Minibinder design against a carboxypeptidase regulatory-like domain-containing protein

The target is a carboxypeptidase regulatory-like domain-containing protein from Pirellulimonas nuda, possibly a single domain of it.

Target sequence: MDSNRRYHPTGALLALSMAAAIAGCDSGPPRYSVTGRVLCNGEPVPQGKLIFTPDRTANNSGGQGVAIIENGRIRTQSDRRLVGGPHWVQIIATDGKAYDGPEGPVSAGKALFPIVDAQAPLPQADAEIEINVTTGRGDPKAEVTVK

Starting binder: DRIRELIREIARDAFELIRKKGFSDDGDEEDYRRYQILKYLLEDAADFARSADDDDDDDEALDQLYYDKQYIRQLDRRR

This is the structural model for those sequences.
């Protein structure tokens, strides 16, 4: 047993305190919102969720962003905004017709299609996008257009 | 209550799916993306659990948790 504990507690406590203070500051990468529309076979998606994951194959990184689909329109959650740059987006869509499920009411409704993903070449800025999902001919496909 | 029950189910099912399927940061790109999403779902469940004083009847929160369950169920069906 050794003198290493004398060095570690002092240094680690100071480093942890400084790291916590930095993490608690308002400094950090800019965060952006996504707006726009989501269509399925040309019709607005009633309800759903978009999960954006930075595309590491395009050298992007960071945490996920989250947006909600309501009446075909995209609203980014204020505490889940995106880093800029290219992402993948996973699209969850439901018919918005509430029903009584085995675990209680489900206000979002039933899934319109299996979860589909697509590349979203987002800019380093707030973006308006259109997501077009096509179903009924093989696996669902999604195309993301950045406006 | 319903929100707490959903949180436990999501955390349990996401953790079991990661372990059962072996998704990881070191997998191919599809495994990587799925692992990142499952990590997000676990973090989201933990955040809801820490906000225990939130209104359990928040329809937006319930919808979010049901979307997360749908994702897990679809990944479990894919093999």
């Amino acid at each position: 047993m050794d003198s290493n504990r004398r060095y570690h507690p002092t240094g680690a406590l100071l480093a942890l305190s400084m790291a916590a203070a930095i993490a608690g500051c308002d400094s950090g990468p800019p965060r952006y919102s996504v707006t726009g529309r989501v269509l399925c076979n040309g019709e607005p998606v009633p309800q759903g969720k978009l999960i954006f994951t930075p595309d590491r194959t395009a050298n992007n990184s960071g945490g996920q962003g989250v947006a909600i689909i309501e009446n075909g329109r995209i609203r980014t959650q204020s505490d889940r905004r995106l880093v800029g740059g290219p992402h993948w987006v996973q699209i969850i869509a439901t018919d918005g017709k509430a029903y009584d499920g085995p675990e209680g009411p489900v206000s979002a409704g039933k899934a319109l299609f299996p979860i589909v993903d697509a590349q979203a070449p987002l800019p380093q800025a707030d973006a308006e996008i259109e997501i077009n999902v096509t179903t009924g001919r093989g696996d669902p496909k999604a195309e993301v257009t950045v406006k | 209550d319903r929100i707490r029950e959903l949180i436990r189910e999501i955390a349990r099912d996401a953790f079991e799916l990661i372990r059962k399927k072996g998704f990881s940061d070191d997998g191919d790109e599809e495994d990587y993306r799925r692992y990142q999403i499952l990590k997000y779902l676990l973090e989201d469940a933990a955040d809801f659990a820490r906000s225990a004083d939130d209104d359990d009847d928040d329809d937006e929160a319930l919808d979010q948790l049901y979307y997360d369950k749908q994702y897990i169920r679809q990944l479990d069906r894919r093999r």

All structures, and all gains, losses and ties in binding, are computed rather than measured.

The first round mutates helix 1 of the binder, Arg2→Tyr + Glu9→Leu, and leaves predicted binding about the same. Tyr2, like the arginine, only grazes the target loop at Glu103. Leu9 removes a negative charge near that glutamate but finds no lasting contact. The starting design remains the running best.

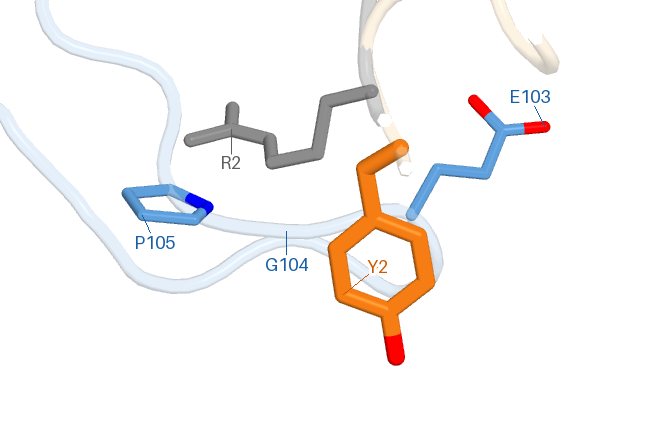
Arg2→Tyr beside target Glu103, Gly104 and Pro105, with the old side chain gray, the new one orange and target residues blue. The close-ups each come from a single predicted structure, whose polar contacts are dashed; the discussion ignores those that don't recur across predictions.

Tyr67→Trp, in helix 3, is predicted to impair binding. The tyrosine hydrogen-bonds to the backbone of target Gly48 and lies against Lys49, Ile92, Thr94 and Ala108. Tryptophan loses that bond and the contacts with Ile92 and Thr94, suggesting that the larger ring fits less well. It is dropped.

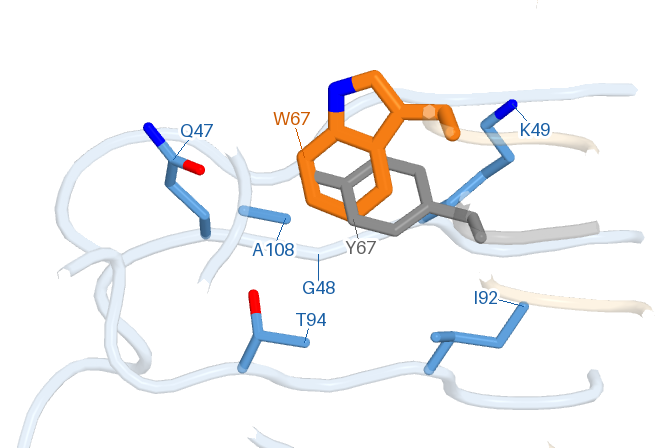
Tyr67→Trp with target Gln47, Gly48, Lys49, Ile92, Thr94 and Ala108.

With Tyr66→Glu, also in helix 3, predicted affinity rises sharply. The tyrosine rests on target Val106, whereas glutamate only brushes Pro105, Val106 and Ala108, which hardly explains the gain. Other contacts rearrange: binder Tyr40 reaches target Arg80, and binder Gln64 trades its hydrogen bond to target Lys49 for one to Gln77. This becomes the running best.

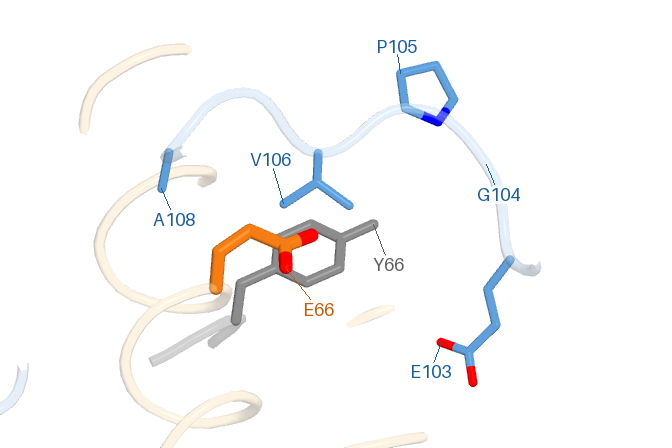
Tyr66→Glu beside target Glu103, Gly104, Pro105, Val106 and Ala108.

Tyr71→Val, further along helix 3, ranks far lower and is discarded. The aromatic ring spans target Ile92 and Ile115, while valine reaches only Ile92. It is probably too short to cover this hydrophobic patch.

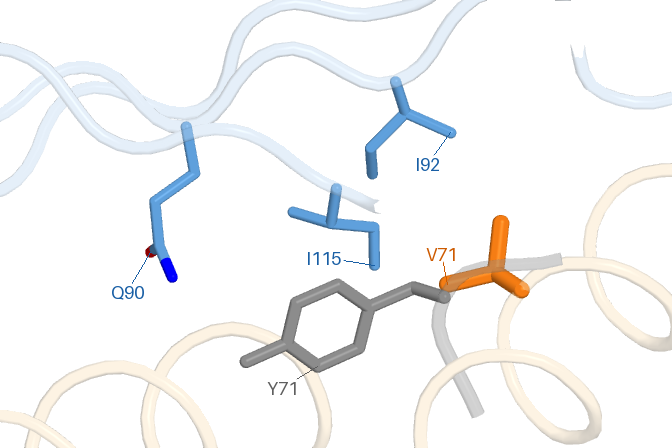
Tyr71→Val with target Gln90, Ile92 and Ile115.

Arg33→His, in helix 2, is predicted to bind much worse. Arginine lies against target Trp88 and forms a salt bridge with Asp117. Histidine keeps the Trp88 contact and adds a backbone hydrogen bond with target Gln90, but the salt bridge goes. The arginine's reach and charge appear to matter, and it stays.

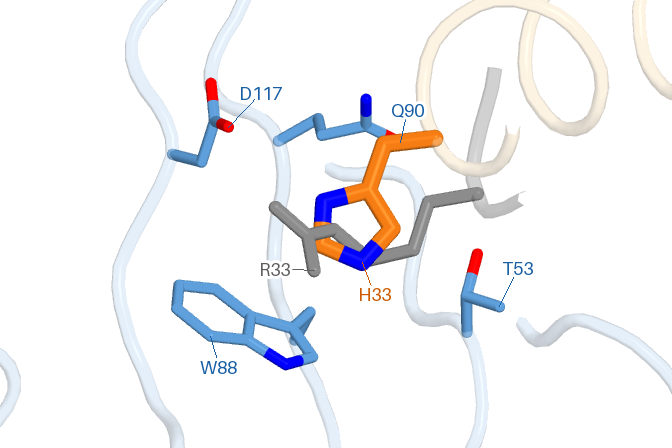
Arg33→His with target Thr53, Trp88, Gln90 and Asp117.

Predicted affinity falls steeply with Tyr71→Ser. The small, polar serine makes only glancing contact with target Ile92 and Ile115, where tyrosine sits firmly. As with valine, lost hydrophobic coverage is the likely cause, and Tyr71 is retained.

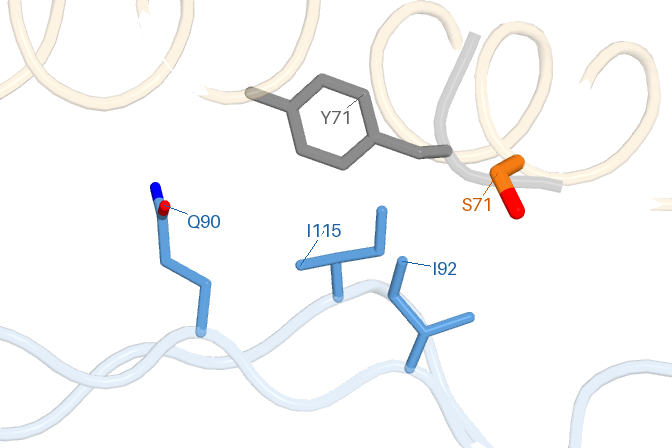
Tyr71→Ser with target Gln90, Ile92 and Ile115.

Tyr67→Ile + Gln74→His, both in helix 3, ranks far below the running best. Ile67 gives up the tyrosine's hydrogen bond to target Gln47 and its close fit along Gln47, Gly48 and Lys49. His74 still meets target Pro114 but loses the glutamine's contact with Ile115, including a hydrogen bond to its backbone. Either loss could be responsible, and neither mutation is kept.

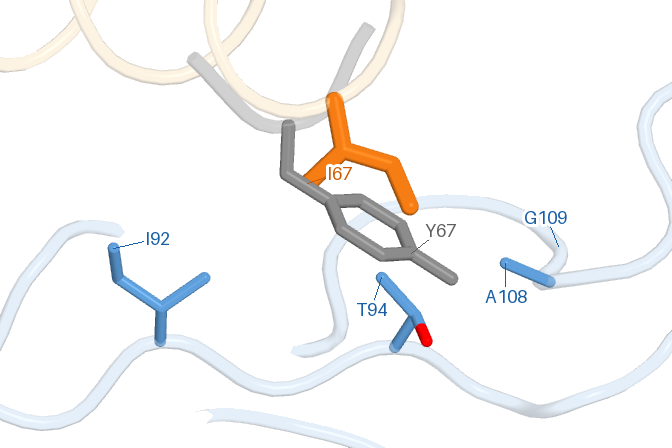
Tyr67→Ile with target Ile92, Thr94, Ala108 and Gly109, the old binder overlaid on the new pose.

Glu9→Met + Asp44→Glu is predicted to improve binding greatly. In helix 1, methionine rests against target Glu103, replacing a charge that probably repelled it. In helix 2, Asp44 scarcely reaches target Lys49 and Arg80, while the longer glutamate forms a salt bridge with Lys49. Binder Arg2 also settles against target Gly104 and Pro105. The credit cannot be divided between the mutations, and both enter the running best.

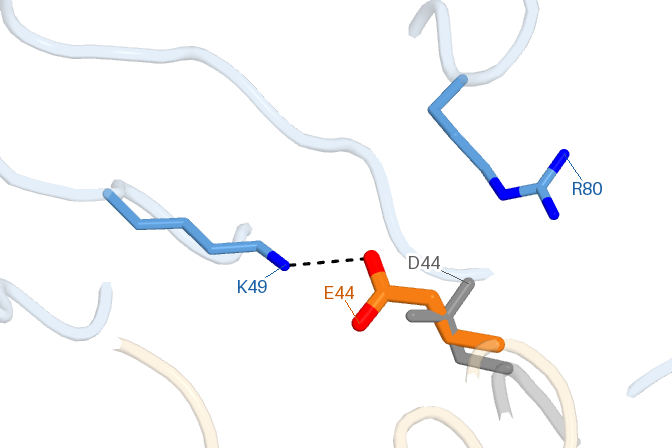
Asp44→Glu with target Lys49 and Arg80.

Gln36→Glu + Gln74→His ranks far lower and is set aside. In the running best, Gln36 in helix 2 touches target Thr53, and Gln74 touches target Ile115. The variant yields no reliable model of the complex, so its contacts cannot be interpreted.

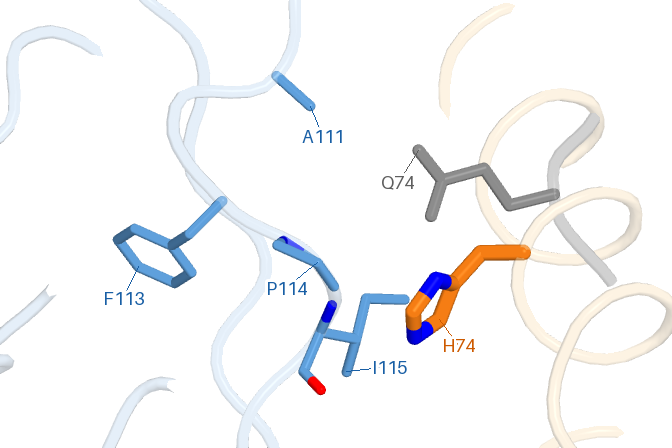
Gln74→His with target Ala111, Phe113, Pro114 and Ile115.

Gln36→Glu alone is also predicted to bind far worse, and is not kept. It puts a negative charge where a neutral amide meets target Thr53. The binder's placement is again too uncertain to show a cause, but the previous loss evidently does not require His74.

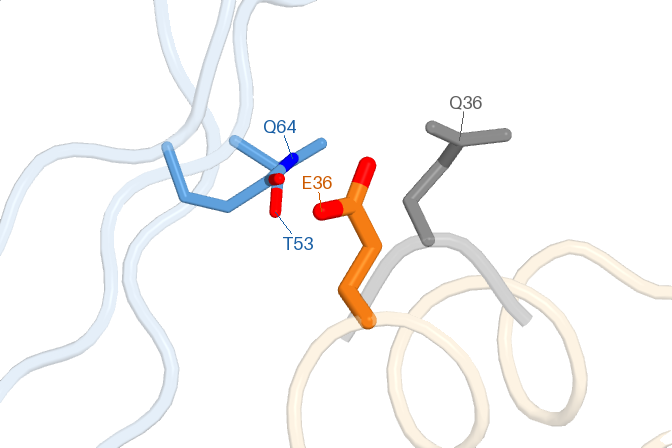
Gln36→Glu near target Thr53 and Gln64, the variant overlaid on the earlier design's pose.

Gln36→Glu + Asp76→Ala ranks about level with the running best, which stands. Glu36 lightly touches target Thr53 and Gln64, and binder position 76, in helix 3, has no persistent target contact as either residue. Ala76 seems to offset the penalty of Glu36, perhaps by restoring the binder's net charge, though the contacts offer no explanation.

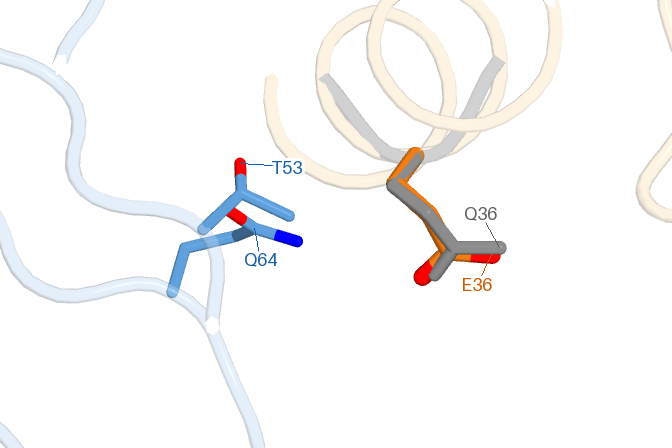
Gln36→Glu with target Thr53 and Gln64.

Gln64→Ser + Tyr67→Met, in helix 3, is predicted to impair binding severely. Serine keeps a hydrogen bond to target Lys49 but loses the glutamine's bond to Gln77 and contact with Ile68. Methionine still lies along target Gln47, Gly48 and Lys49 and picks up Ile92, but lacks the tyrosine's hydrogen bond to Gln47 and contacts with Thr94 and Ala108. Both losses may contribute, and the pair is dropped.

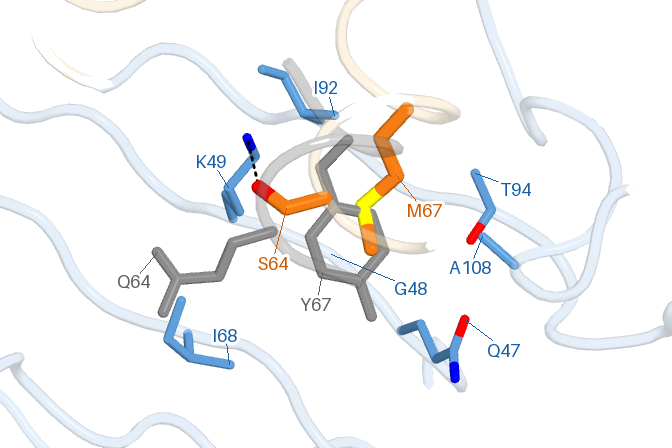
Gln64→Ser + Tyr67→Met with target Gln47, Gly48, Lys49, Ile68, Ile92, Thr94 and Ala108.

Glu29→Asp, in helix 2, leaves predicted affinity essentially unchanged. The shorter acid preserves the salt bridge with target Arg56 and the contact with Thr57, although it sits near the like-charged Asp55. Charge seems more important than length here. The running best keeps Glu29.

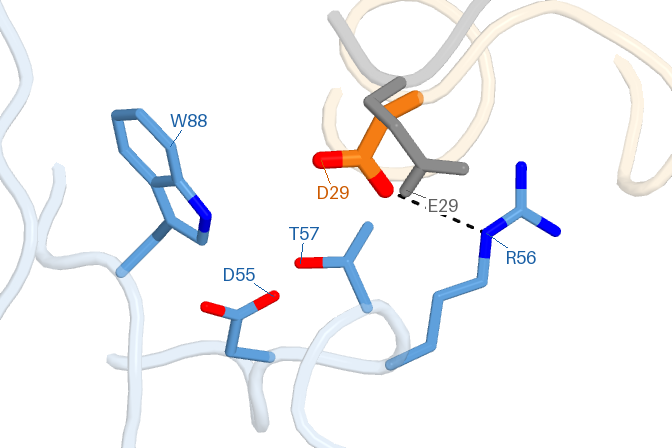
Glu29→Asp with target Asp55, Arg56, Thr57 and Trp88.

With Tyr40→Arg, in helix 2, predicted affinity falls a long way. Tyrosine lies against target Gln64, Val66 and Arg80. Arginine loses the Val66 contact and brings a positive charge close to Arg80, so poorer packing and repulsion probably combine. Tyr40 stays.

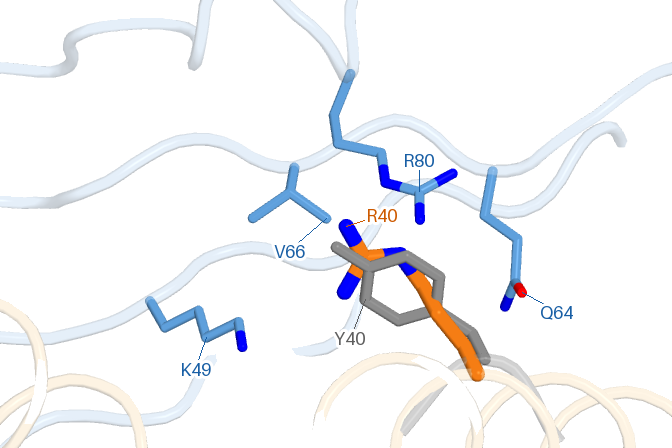
Tyr40→Arg with target Lys49, Gln64, Val66 and Arg80.

Gln70→Leu, in helix 3, makes little difference to predicted binding and is not adopted. Glutamine touches target Ile92 and Ala111, and leucine keeps only Ala111. Binder Tyr67 picks up Ile92, which may compensate.

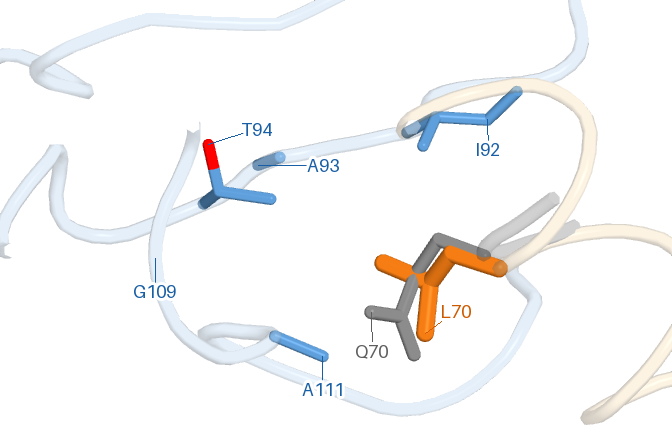
Gln70→Leu with target Ile92, Ala93, Thr94, Gly109 and Ala111.

Gln74→Val ranks far lower and is discarded. Valine keeps the contact with target Ile115 and adds Pro114, so local packing does not explain the loss. The binder shifts on the target, however, and its Arg2 loses hold of target Gly104 and Pro105. The short, branched side chain may favor a poorer overall placement.

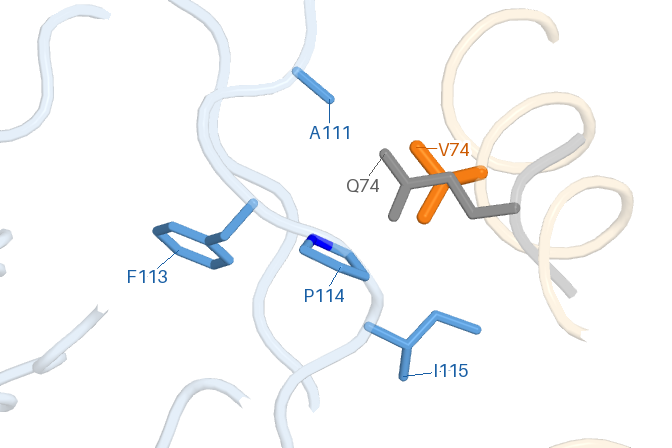
Gln74→Val with target Ala111, Phe113, Pro114 and Ile115.

The best design overall carries Glu9→Met + Asp44→Glu + Tyr66→Glu. It is predicted to bind far better than the start, and its interface is modelled with confidence. Here binder Glu66 nestles against the target loop from Val106 to Ala108, hydrogen-bonding to Ser107 and the Ala108 backbone, which may help explain its benefit.

Final binder: DRIRELIRMIARDAFELIRKKGFSDDGDEEDYRRYQILKYLLEEAADFARSADDDDDDDEALDQLEYDKQYIRQLDRRR

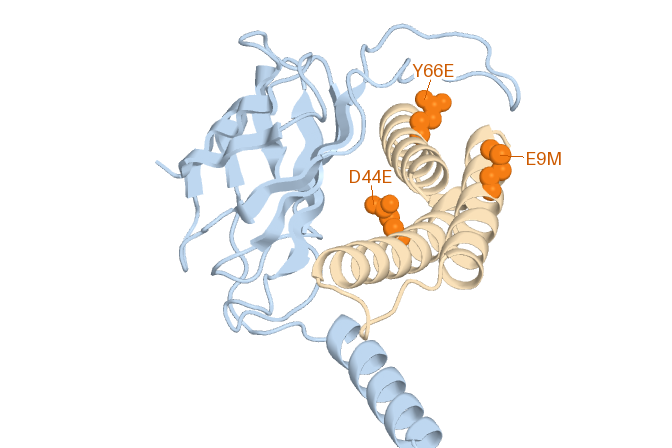
The final complex, with the target pale blue, the binder pale orange and side chains that differ from the start as orange spheres.

Against this target, the predictions favor a binder with tyrosines covering the strands: Tyr71 over target Ile92 and Ile115, Tyr67 along target Gln47 to Lys49, where it also hydrogen-bonds, and Tyr40 against target Val66 and Arg80. Around these, they favor complementary charges, with Arg33 facing target Asp117, either acid at position 29 facing target Arg56, and Glu44 facing target Lys49. Beside the target loop from Glu103 to Ala108, they favor Glu66 and the uncharged Met9, although Met9 and Glu44 are supported only as a pair. Glutamine is the best-supported choice at binder positions 36 and 74, while position 70 also accepts leucine.

The binder changes they disfavor are small residues at 71, tryptophan at 67, histidine at 33, arginine at 40, valine at 74, and glutamate at 36 without Ala76. Isoleucine or methionine at 67, serine at 64 and histidine at 74 are suspect too, but appear only alongside other mutations.